# Tuning a nanobody against TusB

How can a few antibody loops grip a surface that mixes charged side chains, exposed backbone and greasy patches? Polar groups need partners when they lose their water, while nonpolar ones need a close fit. That is the problem posed by this site on the Vibrio sulfur relay protein TusB. All structures and binding changes here are computational predictions, not measurements.

Target: MLHIIKTIDAIEDSLLFSHLDDQFILVEDAVYGLISQKVLNGPIKDHLDHCYALAQDVQARGLDVQSIFKSQLVDFDAFVGLTEMHIQTMTWE

Starting nanobody: QVQLQESGGGLVQAGGSLRLSCAASGNSFSTYIMGWYRQAPGKEREFVAAINIFGYADYADSVKGRFTISRDNAKNTVYLQMNSLKPEDTAVYYCASGFDSYWGQGTQVTVSS

Here is the predicted structure of the unmutated complex.
Amino acid sequence: MLHIIKTIDAIEDSLLFSHLDDQFILVEDAVYGLISQKVLNGPIKDHLDHCYALAQDVQARGLDVQSIFKSQLVDFDAFVGLTEMHIQTMTWE
Amino acid sequence: QVQLQESGGGLVQAGGSLRLSCAASGNSFSTYIMGWYRQAPGKEREFVAAINIFGYADYADSVKGRFTISRDNAKNTVYLQMNSLKPEDTAVYYCASGFDSYWGQGTQVTVSS
């Protein structure tokens, strides 16, 4: 399952209901989570290997992309690829 | 869980090349961001490179243009092609599941001047 996470507050809930082969993409205001030490030291820490952020939303908010790994950033084409890899998506807000 | 095994280390002269391999077993290698880290004696472990499932890669500034990370999802293997090696590249190289979640045992790379 792909979890599409729209807010920082929804990050922990999505992780609690996730299964082993699930992936996560941070979109909209949730992308602020990748520059928050509180968030990065929380439950997401063990899921960063399969957690992405939409590059357009990071850029639109003026976030420092040098503090975010390029391997965690996905453009719209890669986001479509993530949705095609999974039978189901769930959106969290 | 992912089990990781590095290989391809050795002794090489400055300016030479090596190719490291990391064989992964266990869960969904094809869904993980994979990476390489290194540790020189008396120093902390440092990031070298990472690659996502789509082939997008990150590199430490010290290796950009010289090292190339790649992956073969059919073989559950990640590679590090190291060119133009320098004595300061001497370290134990570790394969990892991207951001420090799982580690291999490491492979020694020694670059002589």
């Amino acid at each position: 399952m792909l979890h599409i996470i729209k807010t920082i507050d929804a990050i922990e809930d999505s992780l609690l209901f996730s299964h082993l082969d699930d992936q996560f993409i941070l979109v909209e205001d949730a992308v602020y989570g990748l520059i928050s030490q509180k968030v990065l030291n929380g439950p997401i820490k063990d899921h960063l290997d399969h957690c992405y952020a939409l590059a357009q939303d990071v850029q639109a908010r003026g976030l420092d992309v040098q503090s975010i790994f390029k391997s965690q950033l996905v453009d719209f084409d890669a986001f479509v690829g993530l949705t095609e890899m999974h039978i189901q998506t769930m959106t969290w807000e | 869980q992912v089990q990781l095994q590095e290989s391809g280390g050795g002794l090489v002269q400055a300016g030479g090349s090596l190719r490291l391999s990391c064989a992964a077993s266990g869960n969904s290698f094809s869904t993980y961001i994979m990476g390489w880290y290194r540790q020189a004696p008396g120093k902390e472990r440092e990031f070298v490179a990472a690659i996502n499932i789509f082939g997008y890669a990150d590199y430490a500034d010290s290796v950009k243009g010289r090292f190339t990370i790649s992956r073969d999802n059919a073989k559950n293997t990640v590679y590090l092609q190291m060119n133009s090696l320098k004595p300061e590249d001497t370290a134990v190289y570790y394969c990892a599941s991207g951001f420090d979640s799982y580690w291999g045992q490491g492979t020694q790379v020694t670059v002589s001047s």

Numbering runs sequentially along each chain, not by an antibody scheme. Each trial modifies the parent sequence, the best design so far, and is compared with it. Replacements are always in the binder.

Trial 1. Do tyrosine in place of Ile33 and lysine in place of Ser97 make the binder stickier? Ile33, in CDR1, packs against the target's Asp49, Tyr52, Ser71 and Gln72 and shares a backbone hydrogen bond with Asp49. Ser97, in CDR3, also hydrogen-bonds to Asp49. Result: No, it is predicted to be far less sticky. No reliable binding pose emerges, and this trial alone cannot separate the two replacements.

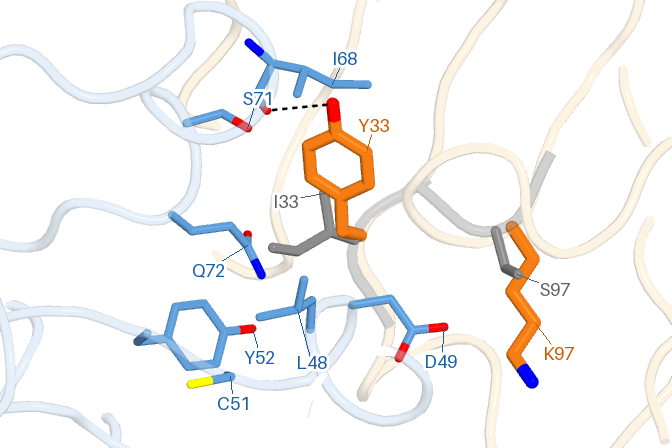
Tyr33 and Lys97 near the target's Asp49, Tyr52, Ser71 and Gln72, with old side chains gray, new ones orange and target residues blue. Only one of the repeated predictions is pictured each time, with dashes for its possible hydrogen bonds; the text follows the consensus of the predictions, so the two can differ.

Trial 2. Does lysine in place of Ser97 alone, changing that hydrogen-bond partner of Asp49, make the association less stable? Result: No, the modelled association becomes more stable, and Lys97 joins the parent sequence. It packs against the target's Asp49 and forms a salt bridge, so charge pairing probably explains the gain. This also implicates Tyr33 in the first trial's loss.

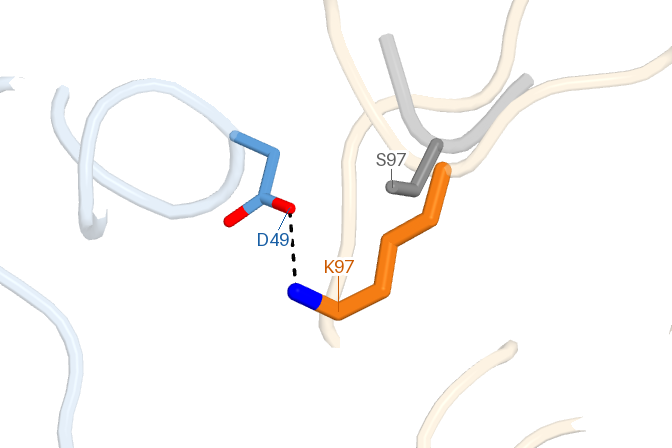
Lysine in place of Ser97, beside the target's Asp49.

Trial 3. Could histidine in place of Asp58 give a tighter hold? This CDR2 aspartate rests against the target's Phe69 and Lys70, hydrogen-bonding to Ser71 and the backbone of Lys70 and Ser71. Result: No, the predicted hold is far looser. The model finds no convincing pose, perhaps because a ring is too bulky so near the target's backbone.

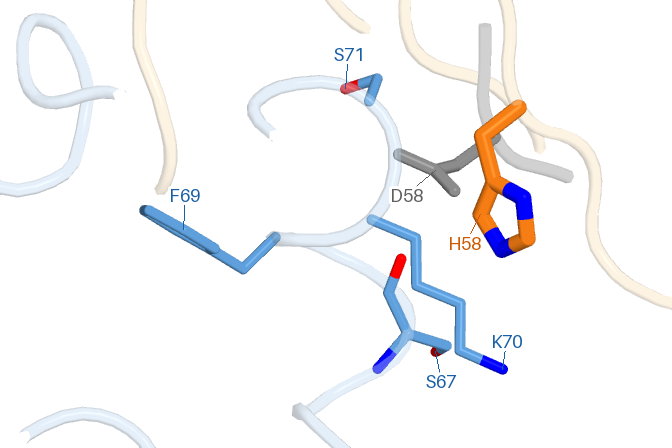
Histidine in place of Asp58, near the target's Phe69, Lys70 and Ser71.

Trial 4. Does arginine in place of Ser30, a CDR1 residue that only grazes the target's Met85, make the binder stickier? Result: No, it is predicted to be about equally sticky. Arginine also just brushes Met85, and its charge apparently finds no partner. Ser30 stays.

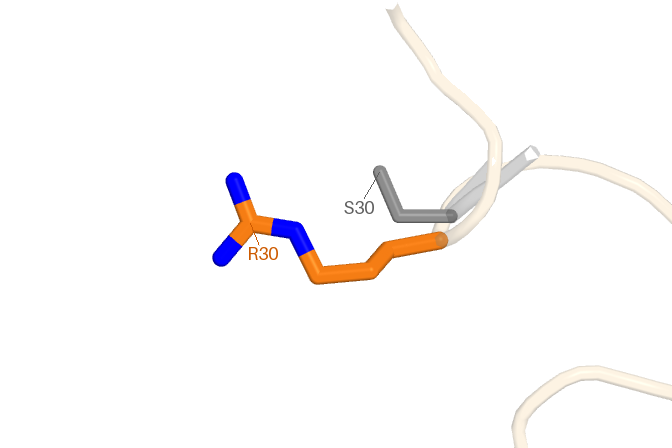
Arginine in place of Ser30, with no target residue close enough to draw.

Trial 5. Does glutamine in place of Asp58, which bonds to the target's Lys70 and Ser71, make the association less stable? Result: Yes, the computed association becomes far less stable, with no trustworthy pose. Glutamine can form hydrogen bonds, but its extra length may not fit.

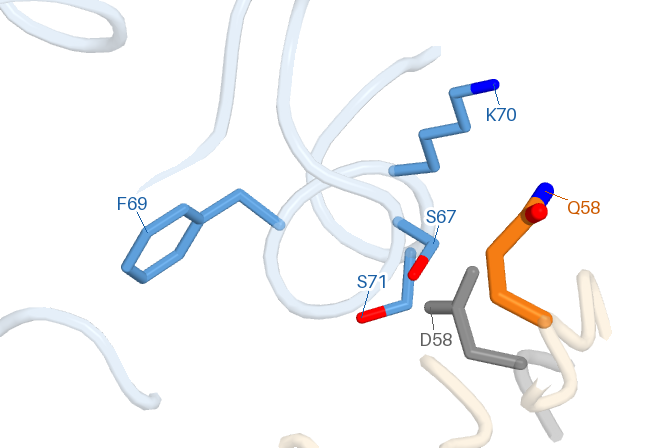
Glutamine in place of Asp58, near the target's Phe69, Lys70 and Ser71.

Trial 6. Could valine in place of Ile33, which nestles among the target's Asp49, Tyr52, Ser71 and Gln72, tighten the hold? Result: No, a far looser hold is expected, and the pose is uncertain. Valine is only one carbon smaller, which suggests that this spot needs precise filling.

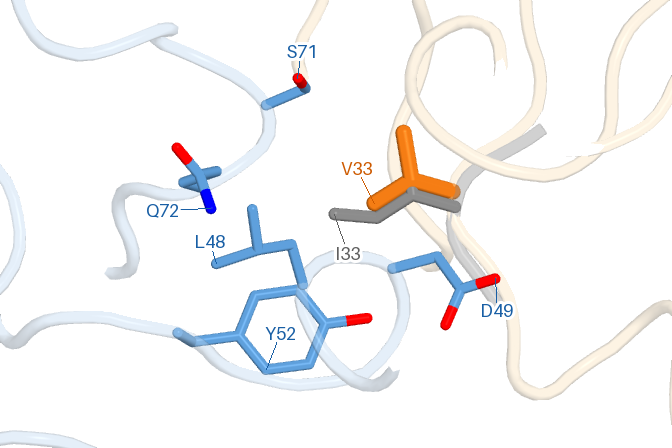
Valine in place of Ile33, among the target's Asp49, Tyr52, Ser71 and Gln72.

Trial 7. Does asparagine in place of Tyr56 make the binder stickier? This CDR2 tyrosine skims the target's Lys70, Ser71, Leu73 and Asp75. Result: No, predicted stickiness is about equal, so Tyr56 stays. Asparagine hydrogen-bonds to the backbone of Leu73, but that may merely replace a bond to water.

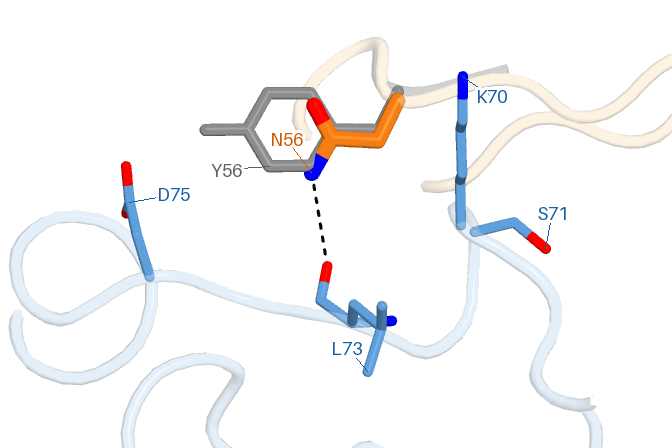
Asparagine in place of Tyr56, near the target's Lys70, Ser71, Leu73 and Asp75.

Trial 8. Do arginine in place of Ser30 and glycine in place of Asp58 destabilize the association? The serine grazes the target's Met85, and the aspartate bonds to Lys70 and Ser71. Result: No, modelled stability is about the same, and the parent sequence stands. Arg30 has no steady contact, and Gly58 brushes the target's Ser67, Lys70 and Ser71. The binder's Phe47 shifts from Phe69 to Ile68, its Asn52 bonds to Leu73's backbone, and its Tyr56 packs on Val74. Asp58's hydrogen bonds thus seem dispensable when a small residue lets the neighbors resettle.

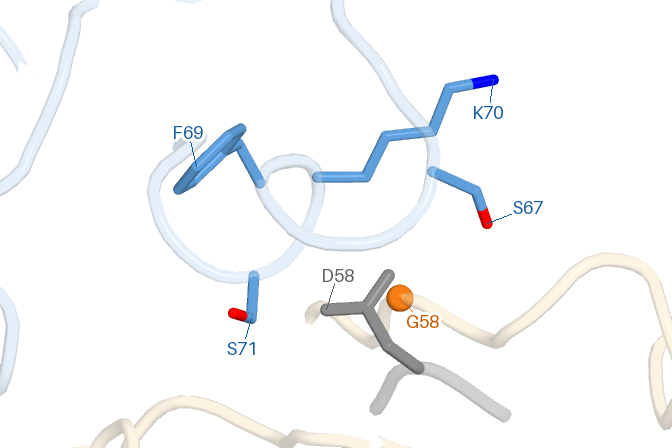
Glycine in place of Asp58, near the target's Ser67, Phe69, Lys70 and Ser71.

Trial 9. Could methionine in place of Asn27, with arginine in place of Ser30, tighten the hold? In CDR1, Asn27 has no lasting target contact and Ser30 skims Met85. Result: Yes, the predicted hold is tighter, and both are kept. Met27 makes no steady contact either, while Arg30 brushes the target's Gln23 and Met85. The binder's Ser28, Thr31 and Tyr32 gain contacts with Asp21, though Lys97 loses its packing on Asp49. Since Arg30 alone changed little, Met27 or the pairing may reshape the loop.

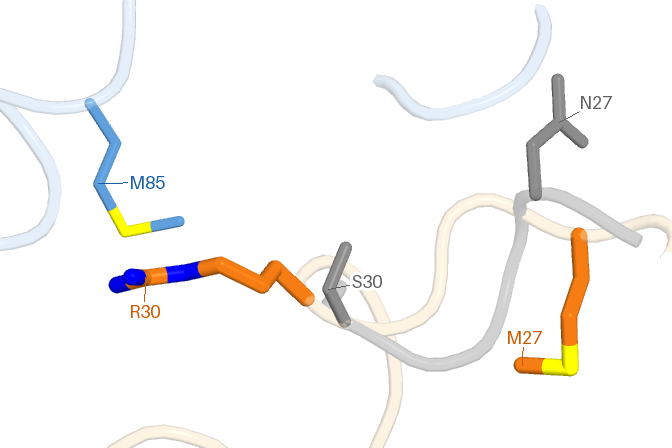
Methionine in place of Asn27 and arginine in place of Ser30, with the target's Met85.

Trial 10. Does valine in place of Ile53, a CDR2 residue packed against the target's Met85, make the binder stickier? Result: Yes, it is computed to be stickier, and Val53 is carried forward. Valine packs against the same methionine, so the contacts do not explain the gain.

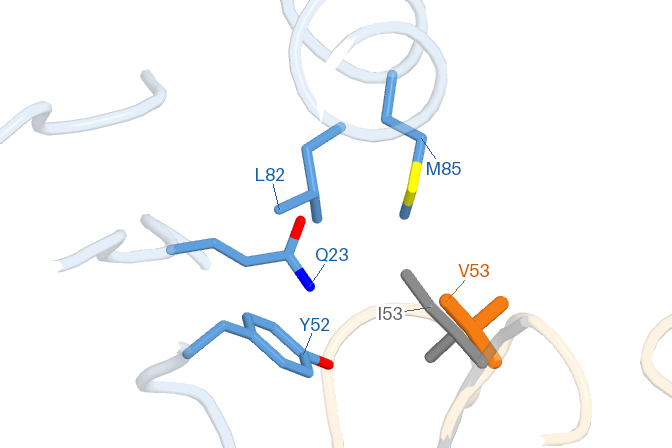
Valine in place of Ile53, near the target's Gln23, Tyr52, Leu82 and Met85.

Trial 11. Do histidine in place of Thr31 and phenylalanine in place of Asp58 destabilize the association? Thr31, in CDR1, touches the target's Asp21, Gln23 and His50, while Asp58 bonds to Lys70 and Ser71. Result: Yes, the predicted association is far less stable. His31 keeps a backbone hydrogen bond to Gln23 but packs only on Asp21. Phe58 lies against Ser67, Lys70 and Ser71 without hydrogen bonds, and neighboring contacts shift. Crowding at 58 would fit the earlier trials, but His31 may contribute.

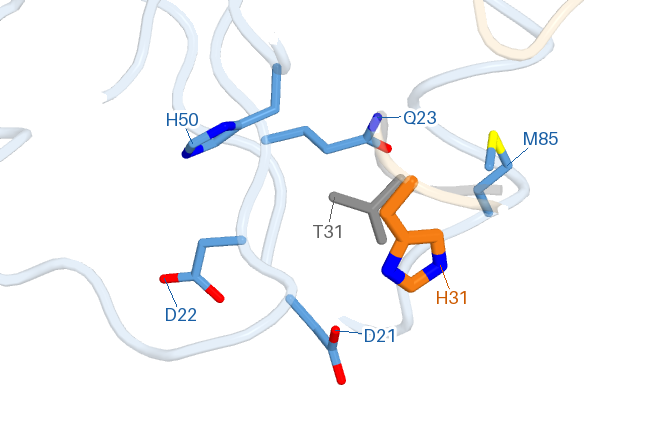
Histidine in place of Thr31, near the target's Asp21, Gln23 and His50.

Trial 12. Could arginine in place of Ile33, which packs on the target's Asp49, Tyr52, Ser71 and Gln72, tighten the hold? Result: No, the modelled hold is far looser, with no dependable pose. Despite the acid nearby, a long, charged side chain probably cannot reproduce isoleucine's compact fit.

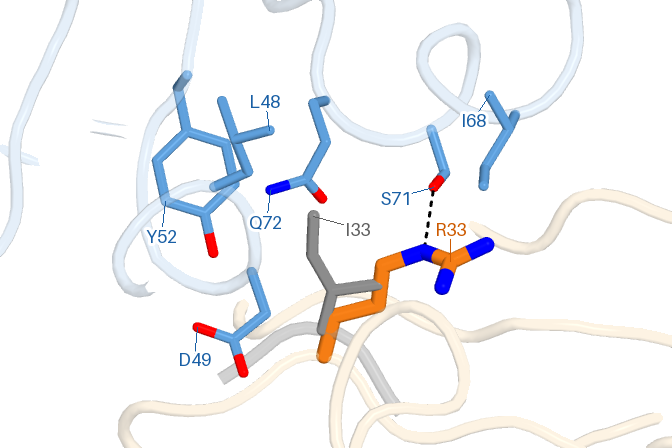
Arginine in place of Ile33, among the target's Asp49, Tyr52, Ser71 and Gln72.

Trial 13. Do valine in place of Ile51 and methionine in place of Tyr56 make the binder stickier? In CDR2, Ile51 grazes the target's Ser71, and Tyr56 now hydrogen-bonds to Asp75. Result: Yes, it is predicted to be stickier, and both enter the parent sequence. Val51 still grazes Ser71, while Met56 gives up the hydrogen bond and brushes Lys70, Ser71 and Leu73. These contacts do not explain the gain, and neither replacement can be credited alone.

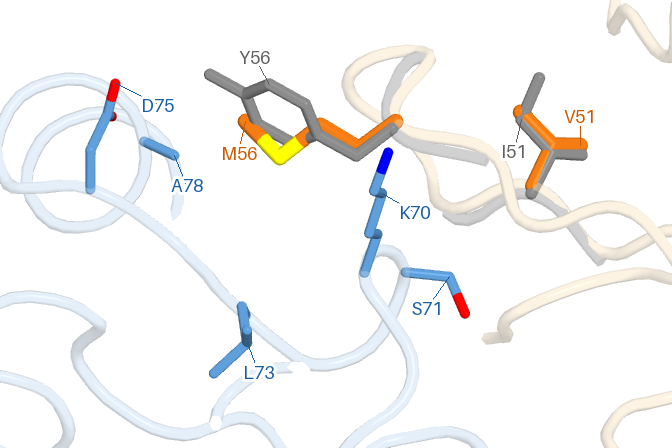
Valine in place of Ile51 and methionine in place of Tyr56, near the target's Lys70, Ser71, Leu73 and Asp75.

Trial 14. Do threonine in place of Ser28 and valine in place of Ile33 destabilize the association? Ser28 rests on the target's Asp21, and Ile33 on Asp49, Tyr52, Ser71 and Gln72. Result: Yes, computed stability falls sharply. Thr28 adds a hydrogen bond to Asp21. Val33 keeps the backbone bond to Asp49 but no longer reaches Tyr52 or Gln72, the likelier cause given trial 6.

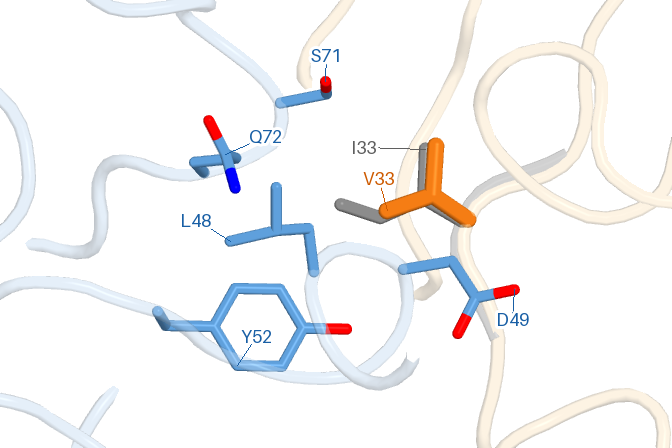
Valine in place of Ile33, with the target's Asp49, Tyr52, Ser71 and Gln72.

Trial 15. Could lysine in place of Met56 and asparagine in place of Gly98 tighten the hold? Met56 skims the target's Lys70, Ser71 and Leu73, and Gly98, in CDR3, skims Asp49. Result: No, a far looser hold is predicted. Lys56 bonds to the backbone of Lys70 and Leu73, and Asn98 still only skims Asp49. However, the binder's Ser28 and Thr31 lose their packing on Asp21, and its Phe54 loses Val74. Either replacement could be unsettling the loops.

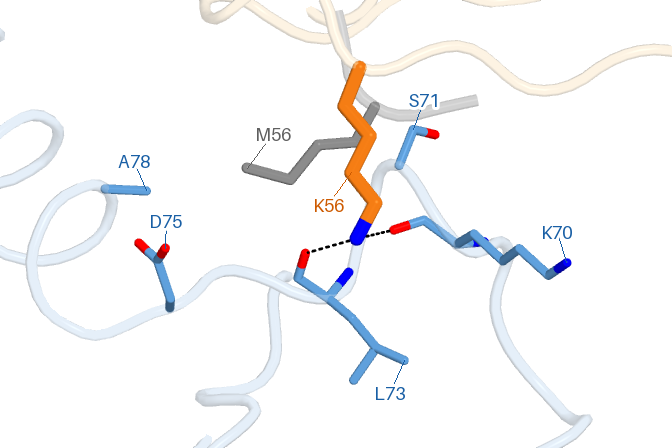
Lysine in place of Met56, near the target's Lys70, Ser71, Leu73 and Asp75.

Trial 16. Does threonine in place of Ser101, a CDR3 residue now just brushing the target's Asp49, make the binder stickier? Result: No, expected stickiness is about equal, so Ser101 stays. Threonine makes no steady contact, suggesting that this position contributes little.

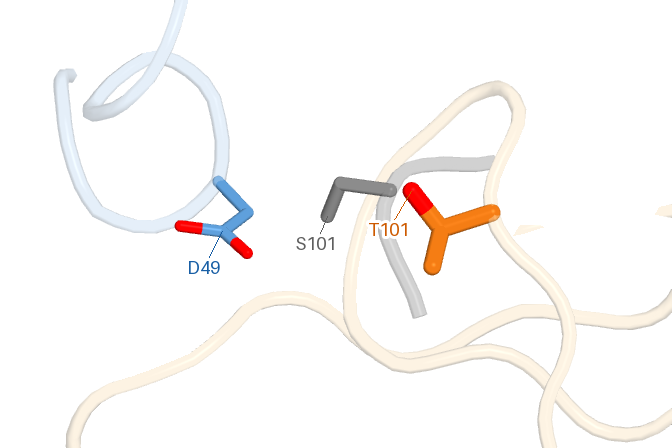
Threonine in place of Ser101, near the target's Asp49.

The best design comes from trial 13 and carries Met27, Arg30, Val51, Val53, Met56 and Lys97. Its interface is modelled with confidence, and it is predicted to bind far better than the starting nanobody.

Final nanobody: QVQLQESGGGLVQAGGSLRLSCAASGMSFRTYIMGWYRQAPGKEREFVAAVNVFGMADYADSVKGRFTISRDNAKNTVYLQMNSLKPEDTAVYYCAKGFDSYWGQGTQVTVSS

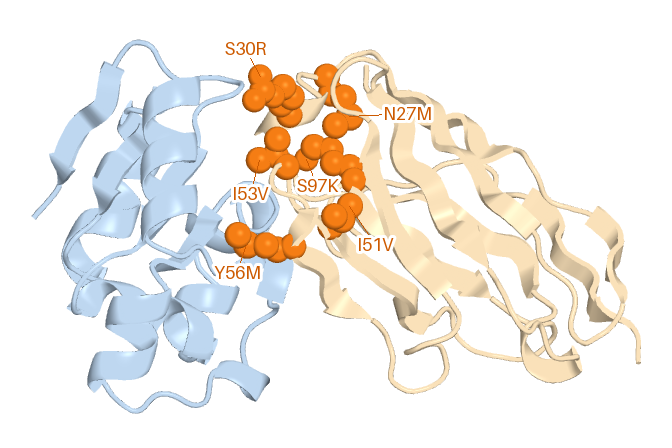
The final complex, with the target pale blue, the binder pale orange and side chains that differ from the start as orange spheres.

What does TusB want from a binder? The predictions favor isoleucine at 33, fitted among the target's Asp49, Tyr52, Ser71 and Gln72, and a positive lysine at 97 to pair with Asp49. At 58 they favor something small, with aspartate bonding to Lys70 and Ser71 and glycine apparently tolerated. Valine is preferred to isoleucine at 53, beside Met85.

The binder's Ser28, Thr31 and Tyr32 cover the target's Asp21, Gln23 and His50, and its Asn52 bonds to Ser71's backbone. Three phenylalanines, never varied here, supply nonpolar packing: Phe47 on Phe69, Phe54 on the helical patch around Ala78 and Leu82, and Phe99 on Leu48 and Phe69. The predictions argue against shrinking or enlarging Ile33, adding bulk at 58, or assuming that an extra hydrogen bond at the rim will strengthen binding.